Mutating a minibinder against a MarR family regulator from Megamonas

The binder covers a patch where strands, helices and connecting loops meet on its target, a MarR family DNA-binding transcriptional regulator from Megamonas. Every structure here is predicted, and every binding outcome is inferred from those models without measurement.

Target sequence: MLVPDTMRLGQLIYEINKKMIARQNNNLVSLGVTVQQALVIAYLDKSKDKKVTQRMIEIGLNNTNPTVTNIIKSMMSKNLIYKIQDKVDKRKYYLYLTPLGLSIASECAKRMEATDIAAYKNLTEEELKTLRVLLEKVEF

Starting binder, 85 residues: MSLAEKYEELIELLEEAEPENIEEVLERARELRERGLGDSKVLEAIERVLKILLEEGDDLDEEDKAQLINIAIDGFIYLIRKARQ

Folding the sequences together gives this model.
């Protein structure tokens, strides 16, 4: 995608993200998951003390409804997550990690972290903290 | 009795998915987790599945119940593999 010269930072961020996604997927292949699925696993593992809806995952991963629906269907077919319909509101359902999904959660997180560390190996700890602060100042 | 054999007994109980069997498996899984025997996260996930079956089973159709039972059994199979490594 072409970006105007005045928006060169946006194109750099986009290209870095594409490269990171490709590396993350490659490092997760042996676990049988994509990075999107590993992120859902991480979200559910972090959120084990509350009931998680698909809407919460859409917001937490900043993804569209159709994309998350397809991710969930794929994860269910892999026996990584399951859903339970709400007792009162039959149109609402909650998502949980299966024991198998949870059994790979630590390794998913470990591999995603290792990929991040490798990508930023040329930055000092101070530079990483500064980069985080600067990126968080970007508003939409 | 080995840890793997304990898990195998729990699988056998789940193959007859009566509420009494599910409740017994839940209690025994909880005891194993509290004693630090086995993978505590995986045991906790199995307990959650069994608790859902006990508390919400009347609202689940037979296909959904069978799926949850199989999810719990797969969890114990994972634990058996880990115990034998």
């Amino acid at each position: 995608m072409l970006v105007p010269d005045t928006m060169r930072l946006g194109q750099l961020i986009y290209e870095i993200n594409k490269k990171m996604i490709a590396r993350q997927n490659n490092n997760l292949v042996s676990l049988g998951v994509t990075v999107q699925q590993a992120l859902v696993i991480a979200y559910l593992d972090k959120s084990k003390d509350k009931k998680v809806t698909q809407r919460m995952i859409e917001i937490g991963l900043n993804n569209t409804n159709p994309t998350v629906t397809n991710i969930i269907k794929s994860m269910m077919s892999k026996n990584l997550i399951y859903k339970i319909q709400d007792k009162v509101d039959k149109r609402k359902y909650y998502l949980y990690l299966t024991p198998l999904g949870l059994s790979i959660a630590s390794e998913c997180a470990k591999r995603m972290e290792a990929t991040d560390i490798a990508a930023y190996k040329n930055l000092t700890e101070e530079e990483l903290k500064t980069l985080r602060v600067l990126l968080e100042k970007v508003e939409f | 009795m080995s840890l793997a054999e304990k898990y195998e007994e729990l699988i056998e109980l789940l193959e007859e998915a009566e509420p009494e069997n599910i409740e017994e498996v839940l209690e025994r899984a909880r005891e194993l987790r509290e004693r630090g025997l086995g993978d505590s996260k995986v045991l906790e996930a199995i307990e959650r599945v069994l608790k859902i079956l006990l508390e919400e089973g009347d609202d689940l159709d037979e296909e959904d119940k069978a799926q949850l039972i199989n999810i719990a059994i797969d969890g114990f199979i994972y634990l058996i593999r880990k115990a034998r490594q």

On the target, the strands present Y82, I84 and Y96, and a neighbouring helix presents P99, L102 and S103. Binder helices 3 and 4 lie across this surface, and binder K41 forms a salt bridge with target D45. Each variant is made from, and compared with, the parent sequence, meaning the best design so far. All mutations are in the binder.

Variant 1. Mutating K to R at position 41 and A to V at position 45 produces much looser predicted binding than the parent sequence shows. R41 loses the salt bridge to target D45. V45 adds target T98 to its contacts, but its helix 3 neighbours V42, I46 and I52 each lose one. The larger valine may prop the helix away, although the two mutations are not separated here.

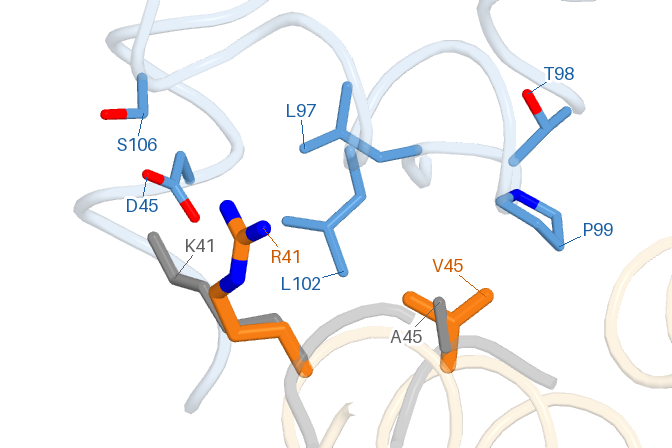
A to V at position 45 and K to R at position 41, with old side chains gray, new ones orange, and target residues including D45, T98, P99 and L102 blue. Each close-up shows one of several predicted models, with close polar atoms joined by dashes; the text goes by what most predictions agree on, which may be fewer bonds.

Variant 2. Following V to A at position 25 and I to K at position 80, the modelled complex is about equally stable. Neither position, in helices 2 and 4 respectively, holds a lasting contact with the target before or after, which probably explains the tolerance. The parent sequence is kept.

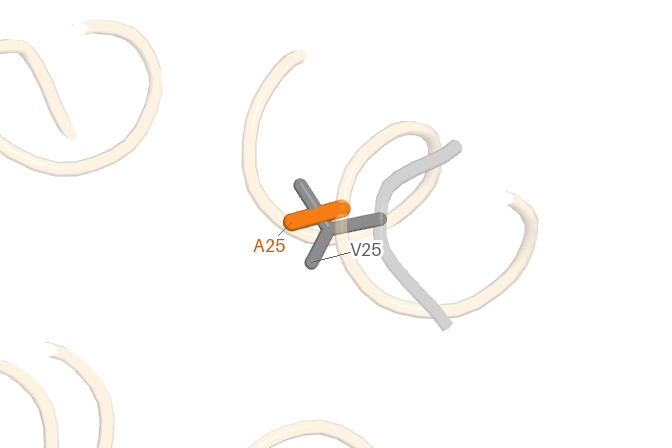
V to A at position 25, with no target residue near enough to draw.

Variant 3. With I to V at position 52 and Y to N at position 78 in place, predicted binding is much weaker. Binder I52 spans target Y82, I84 and Y96, whereas valine reaches only I84. Binder Y78 rests against target S103, while asparagine only grazes S103 and L100. Both mutations remove packing surface, and either could account for the loss.

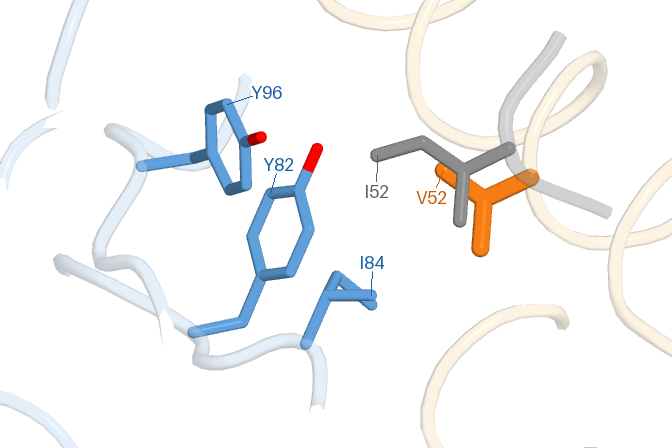
I to V at position 52, beside target Y82, I84 and Y96.

Variant 4. Predicted affinity for the variant with V to L at position 42 and L to W at position 68 goes down sharply. L42 extends from target S103 to P99 and L102 as well, but W68 keeps only target Y82 and gives up I84. Binder I52, D59 and I71 also lose contacts, suggesting that the added bulk disturbs the fit over the strands.

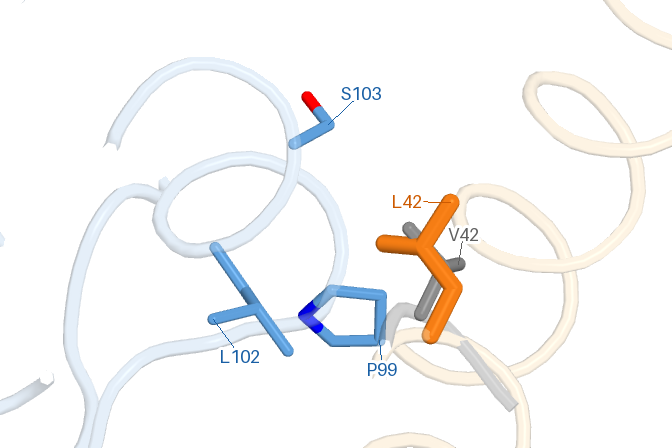
V to L at position 42, beside target P99, L102 and S103.

Variant 5. Under L to Y at position 68 and Y to L at position 78, computed affinity moves downward. Y68 preserves the packing against target Y82 and I84 and adds a hydrogen bond to the backbone of target K83. However, L78 only skims the target, and binder I52 parts from target Y82. The new bond apparently does not make up for the lost packing.

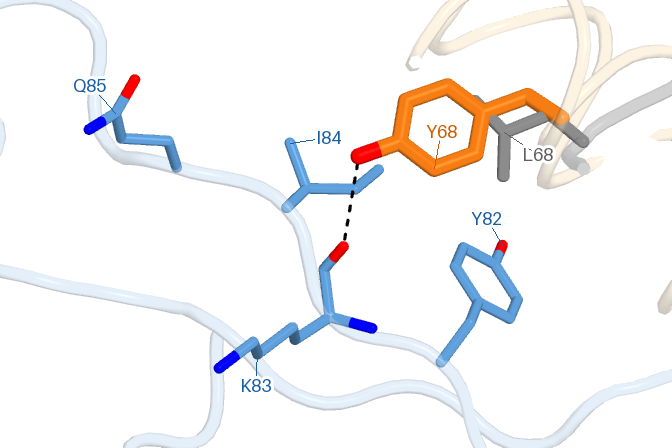
L to Y at position 68, with target Y82, K83, I84 and Q85.

Variant 6. Mutating I to N at position 71 produces looser predicted binding. The isoleucine in helix 4 lies against target Y82, T98 and P99, and asparagine retains only T98. Binder I52 and D59 each lose a contact too. A small amide seems a poor cover for the tyrosine and proline rings.

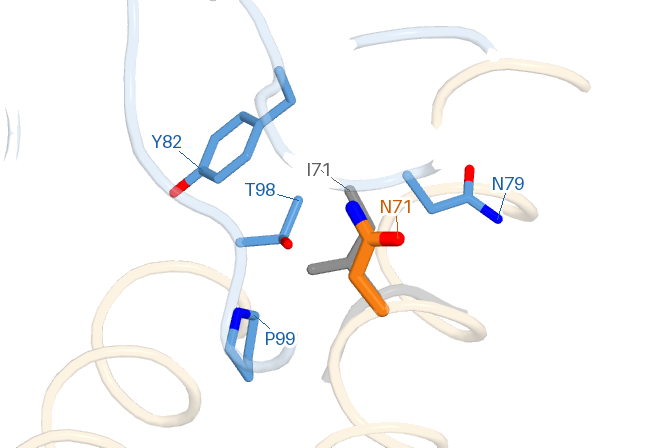
I to N at position 71, among target N79, Y82, T98 and P99.

Variant 7. Following D to L at position 74, the modelled complex is more stable. Aspartate brushes target N79 and L100, and leucine brushes only N79, while binder K41 comes near the like charge of target K48. These contacts do not explain the gain, though removing a charge beside nonpolar L100 may lower the cost of shedding water. L74 enters the parent sequence.

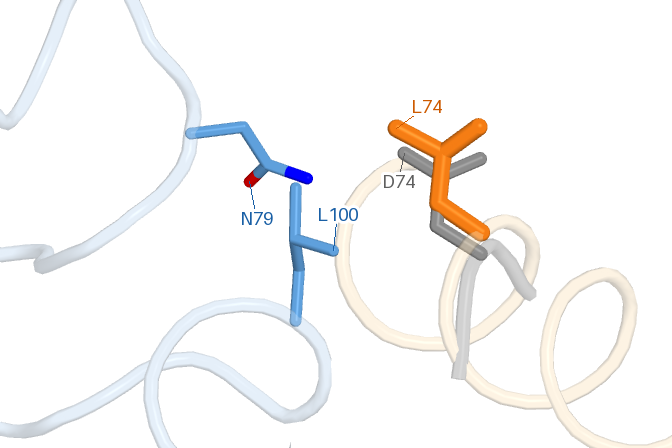
D to L at position 74, near target N79 and L100.

Variant 8. With V to I at position 49 and I to H at position 71 in place, predicted binding is stronger than for the parent sequence. One carbon larger, I49 reaches target P99 as well as Y82. H71 keeps target Y82 and T98 and trades P99 for polar N79. Binder L74 now settles against target N79 and L100, although I52 leaves target Y96. The two mutations may complement each other, with one taking over P99 from the other, and both are carried forward.

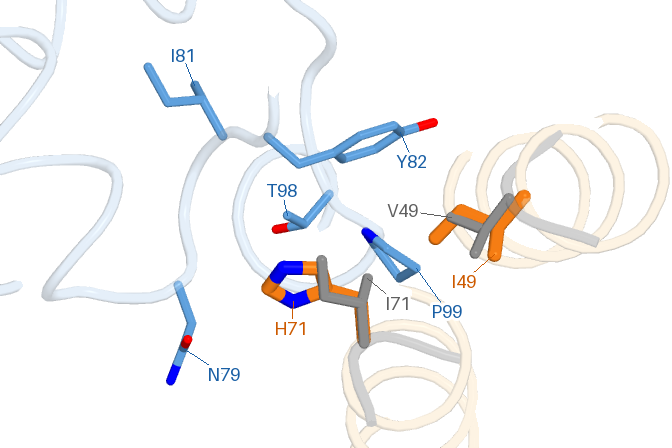
I to H at position 71 and V to I at position 49, with target N79, Y82, T98 and P99.

Variant 9. Predicted affinity for the variant with I to N at position 49 goes down steeply. Isoleucine bridges target Y82 and P99, and with asparagine the binder can no longer be placed reliably. A polar amide between these rings would probably lose its water without finding hydrogen bond partners.

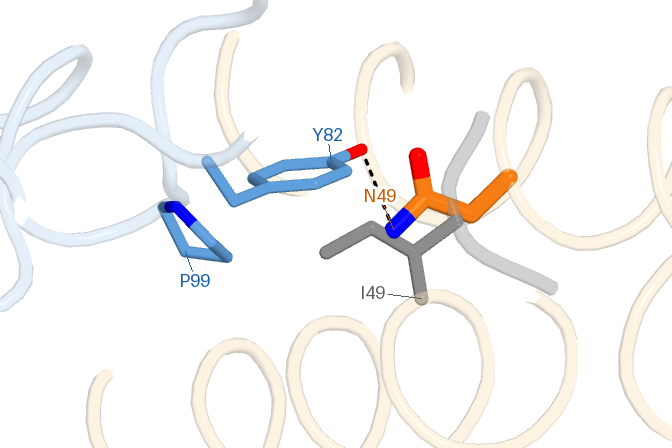
I to N at position 49, beside target Y82 and P99.

Variant 10. Under K to R at position 41 and A to Y at position 45, computed affinity moves far downward. In the parent sequence, K41 pairs with target D45 and A45 sits against target P99. The variant has no dependable binding arrangement, so new contacts cannot be read. As in variant 1, crowding at position 45 is a plausible cause.

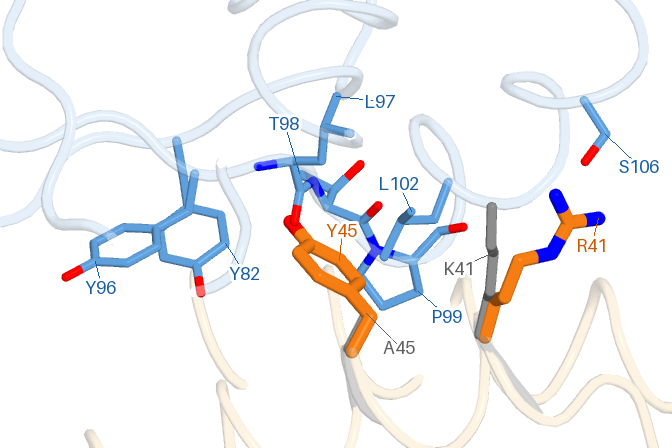
A to Y at position 45 and K to R at position 41, overlaid on the parent pose near target Y82, Y96, P99 and L102.

Variant 11. Mutating I to K at position 46 and I to Q at position 49 produces far looser predicted binding. Both isoleucines contact target P99, and I49 also meets target Y82. With a charge and an amide in their place, the model finds no convincing fit, consistent with this patch needing nonpolar cover.

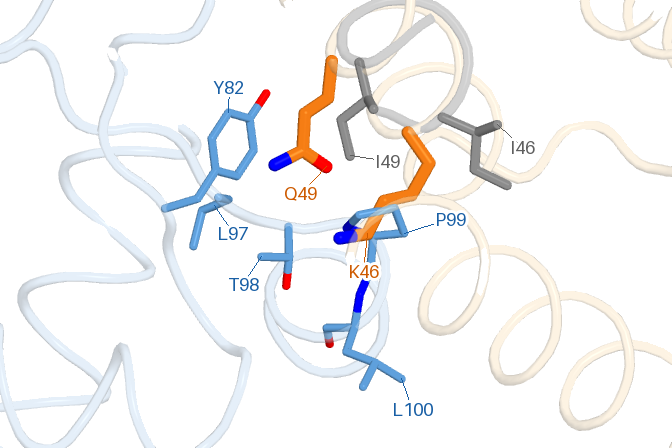
I to Q at position 49 and I to K at position 46, overlaid on the parent pose near target Y82, T98, P99 and L100.

Variant 12. Following V to I at position 42 and E to Q at position 56, the complex is predicted to be more stable. I42 keeps valine's contacts with target P99 and S103 and adds L102. Position 56 stays peripheral, grazing target I84 and Q85 instead of I84 and K87. The extra hydrophobic packing is the likelier explanation, but neither mutation is tested alone. Both join the parent sequence.

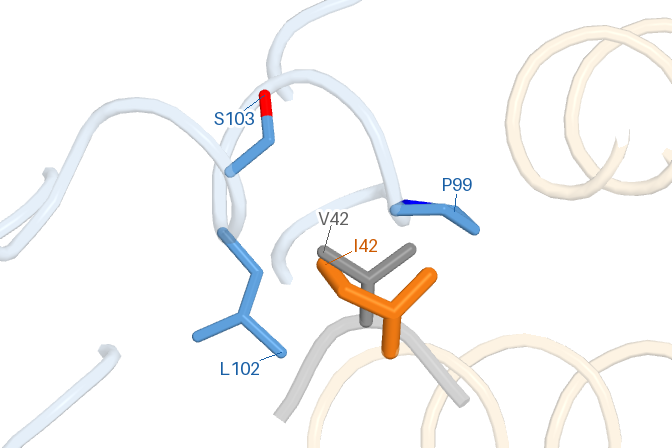
V to I at position 42, with target P99, L102 and S103.

Variant 13. With A to E at position 45 and L to K at position 68 in place, modelled binding is much weaker. E45 keeps target P99, adds T98 and hydrogen bonds to Y82, but K68 largely loses leucine's hold on target Y82 and I84, and the binder shifts. Charges at two formerly nonpolar contacts probably cost more than the hydrogen bond returns.

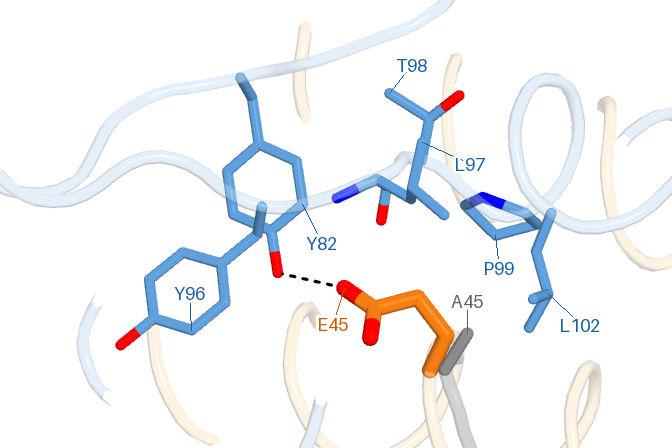
A to E at position 45, near target Y82, T98 and P99.

Variant 14. Predicted affinity for the variant with K to H at position 41 and I to L at position 42 goes down. H41 loses the salt bridge with target D45 and only brushes L102. L42 touches the same three target residues as isoleucine, so the lost charge pair is the more visible cause, though leucine's different branching may matter too.

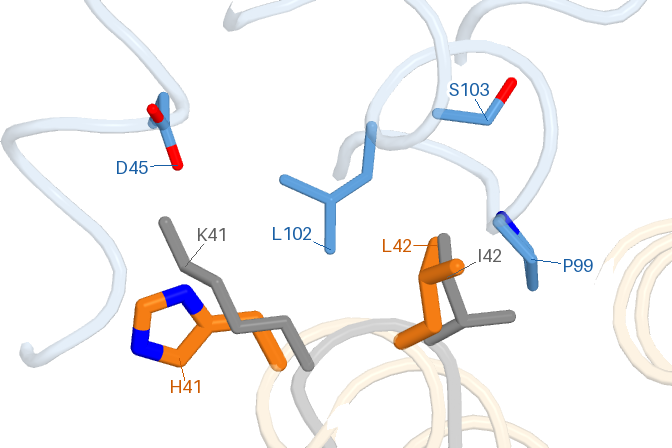
I to L at position 42 and K to H at position 41, with target D45, P99, L102 and S103.

Variant 15. Under L to A at position 68, computed affinity drops a long way. Leucine covers target Y82 and I84, and the alanine variant has no well-defined position on the target. A methyl group is presumably too short to reach these strand residues, which points to L68 as an anchor.

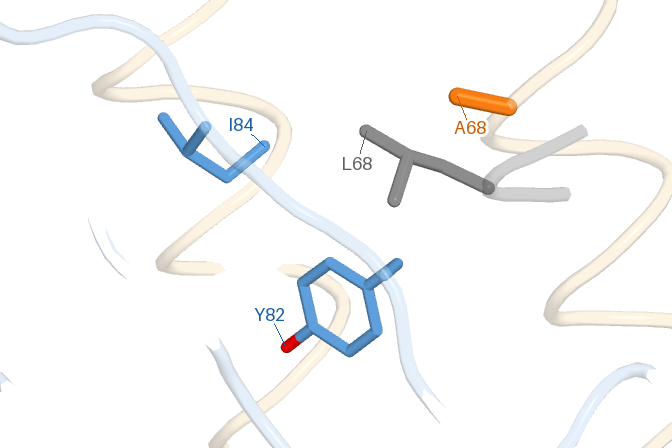
L to A at position 68, overlaid on the parent pose beside target Y82 and I84.

Variant 16. Mutating K to W at position 41 and I to M at position 49 produces much looser predicted binding. W41 exchanges the salt bridge for packing against target K48 and L102. M49 still meets target Y82 and P99, but binder I52 loses Y82. The missing charge and the more flexible methionine may both contribute.

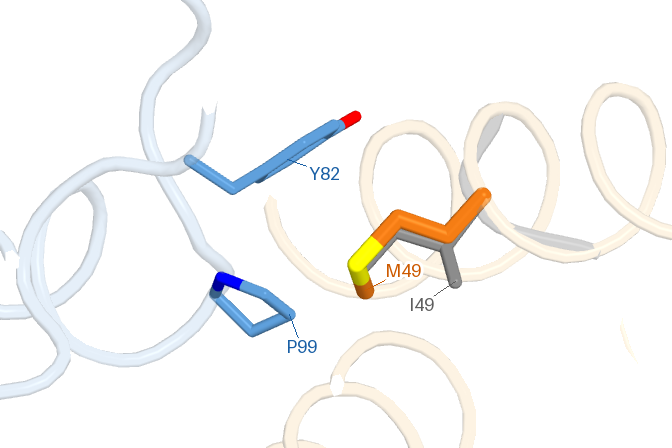
I to M at position 49, beside target Y82 and P99.

Variant 17. Following K to R at position 41 alone, the modelled complex is about as stable as before. Arginine maintains the salt bridge with target D45 and also leans on L102, so either positive side chain appears to serve. This suggests that position 45 drives the losses in variants 1 and 10, although their parent sequences differ from this one. K41 is kept.

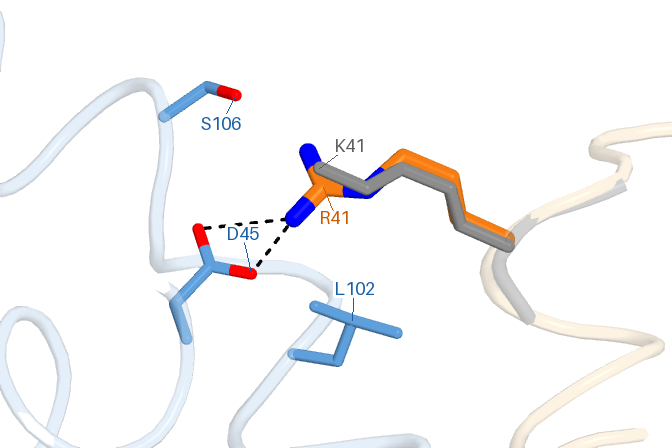
K to R at position 41, with target D45, L102 and S106.

Variant 18. With K to M at position 41 and I to W at position 46 in place, binding is expected to be far weaker. M41 lies against target L102 but cannot form the salt bridge with D45. W46, like isoleucine, contacts only target P99, so the variant gives up a charge pair and adds bulk that finds no new partner. The share of each is unresolved.

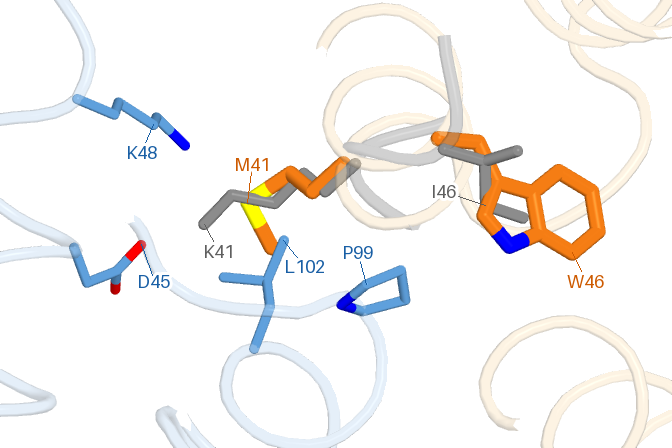
K to M at position 41 and I to W at position 46, with target D45, K48, P99 and L102.

Variant 19. Predicted affinity for the variant with E to R at position 55 and L to A at position 68 goes down greatly. In the parent sequence, E55 only grazes target K87, while L68 covers target Y82 and I84. The variant cannot be placed with confidence. Variant 15 shows that the alanine is enough to do this, so the effect of the arginine is unknown.

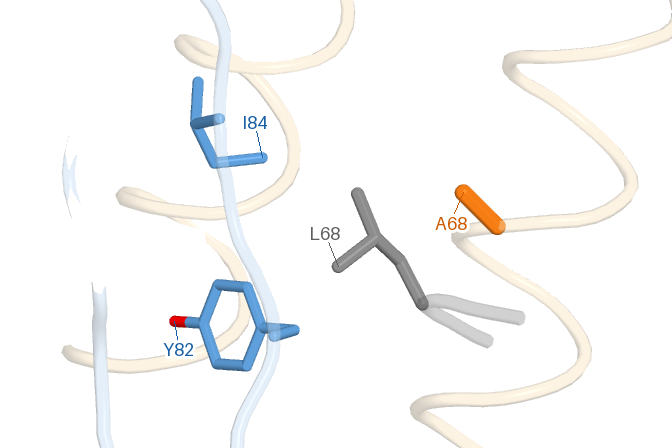
L to A at position 68, superposed on the parent pose with target Y82 and I84.

The best design overall is variant 12, which has a confidently modelled interface and is predicted to bind far better than the start. It carries V to I at positions 42 and 49, E to Q at position 56, I to H at position 71 and D to L at position 74.

Final sequence: MSLAEKYEELIELLEEAEPENIEEVLERARELRERGLGDSKILEAIERILKILLEQGDDLDEEDKAQLINHAILGFIYLIRKARQ

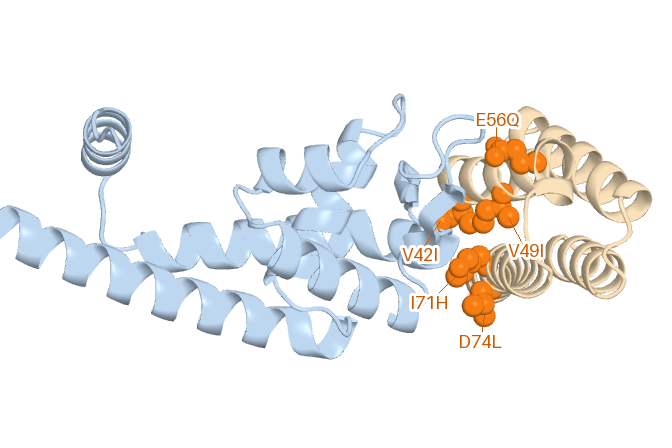
The whole final complex, with the target pale blue, the binder pale orange and the side chains that differ from the start as orange spheres.

Against this target, the predictions favor a continuous face of medium-sized aliphatic side chains. On the binder, I49 bridges target Y82 and P99, and L68 covers target Y82 and I84. Single mutations support these two anchors most directly. Binder I52 adds cover on the strands, while I42, I46 and a small A45 fit around target P99.

Around that core, the models favor lysine or arginine at binder position 41 to pair with target D45, and leucine over aspartate at 74, near target L100. Position 71 suits a side chain that reaches target Y82, as histidine and isoleucine do. Tyrosine stays at 78 against target S103, though its replacements are only tested alongside other mutations.

The predictions argue against a polar residue at binder position 49, a very short one at 68 and asparagine at 71. With less certainty, because the mutations come in pairs, they also disfavor enlarging 45, shortening 52, placing charge or tryptophan at 46 or 68, and removing the charge at 41. In neither variant that gains a hydrogen bond does it offset the accompanying loss of packing.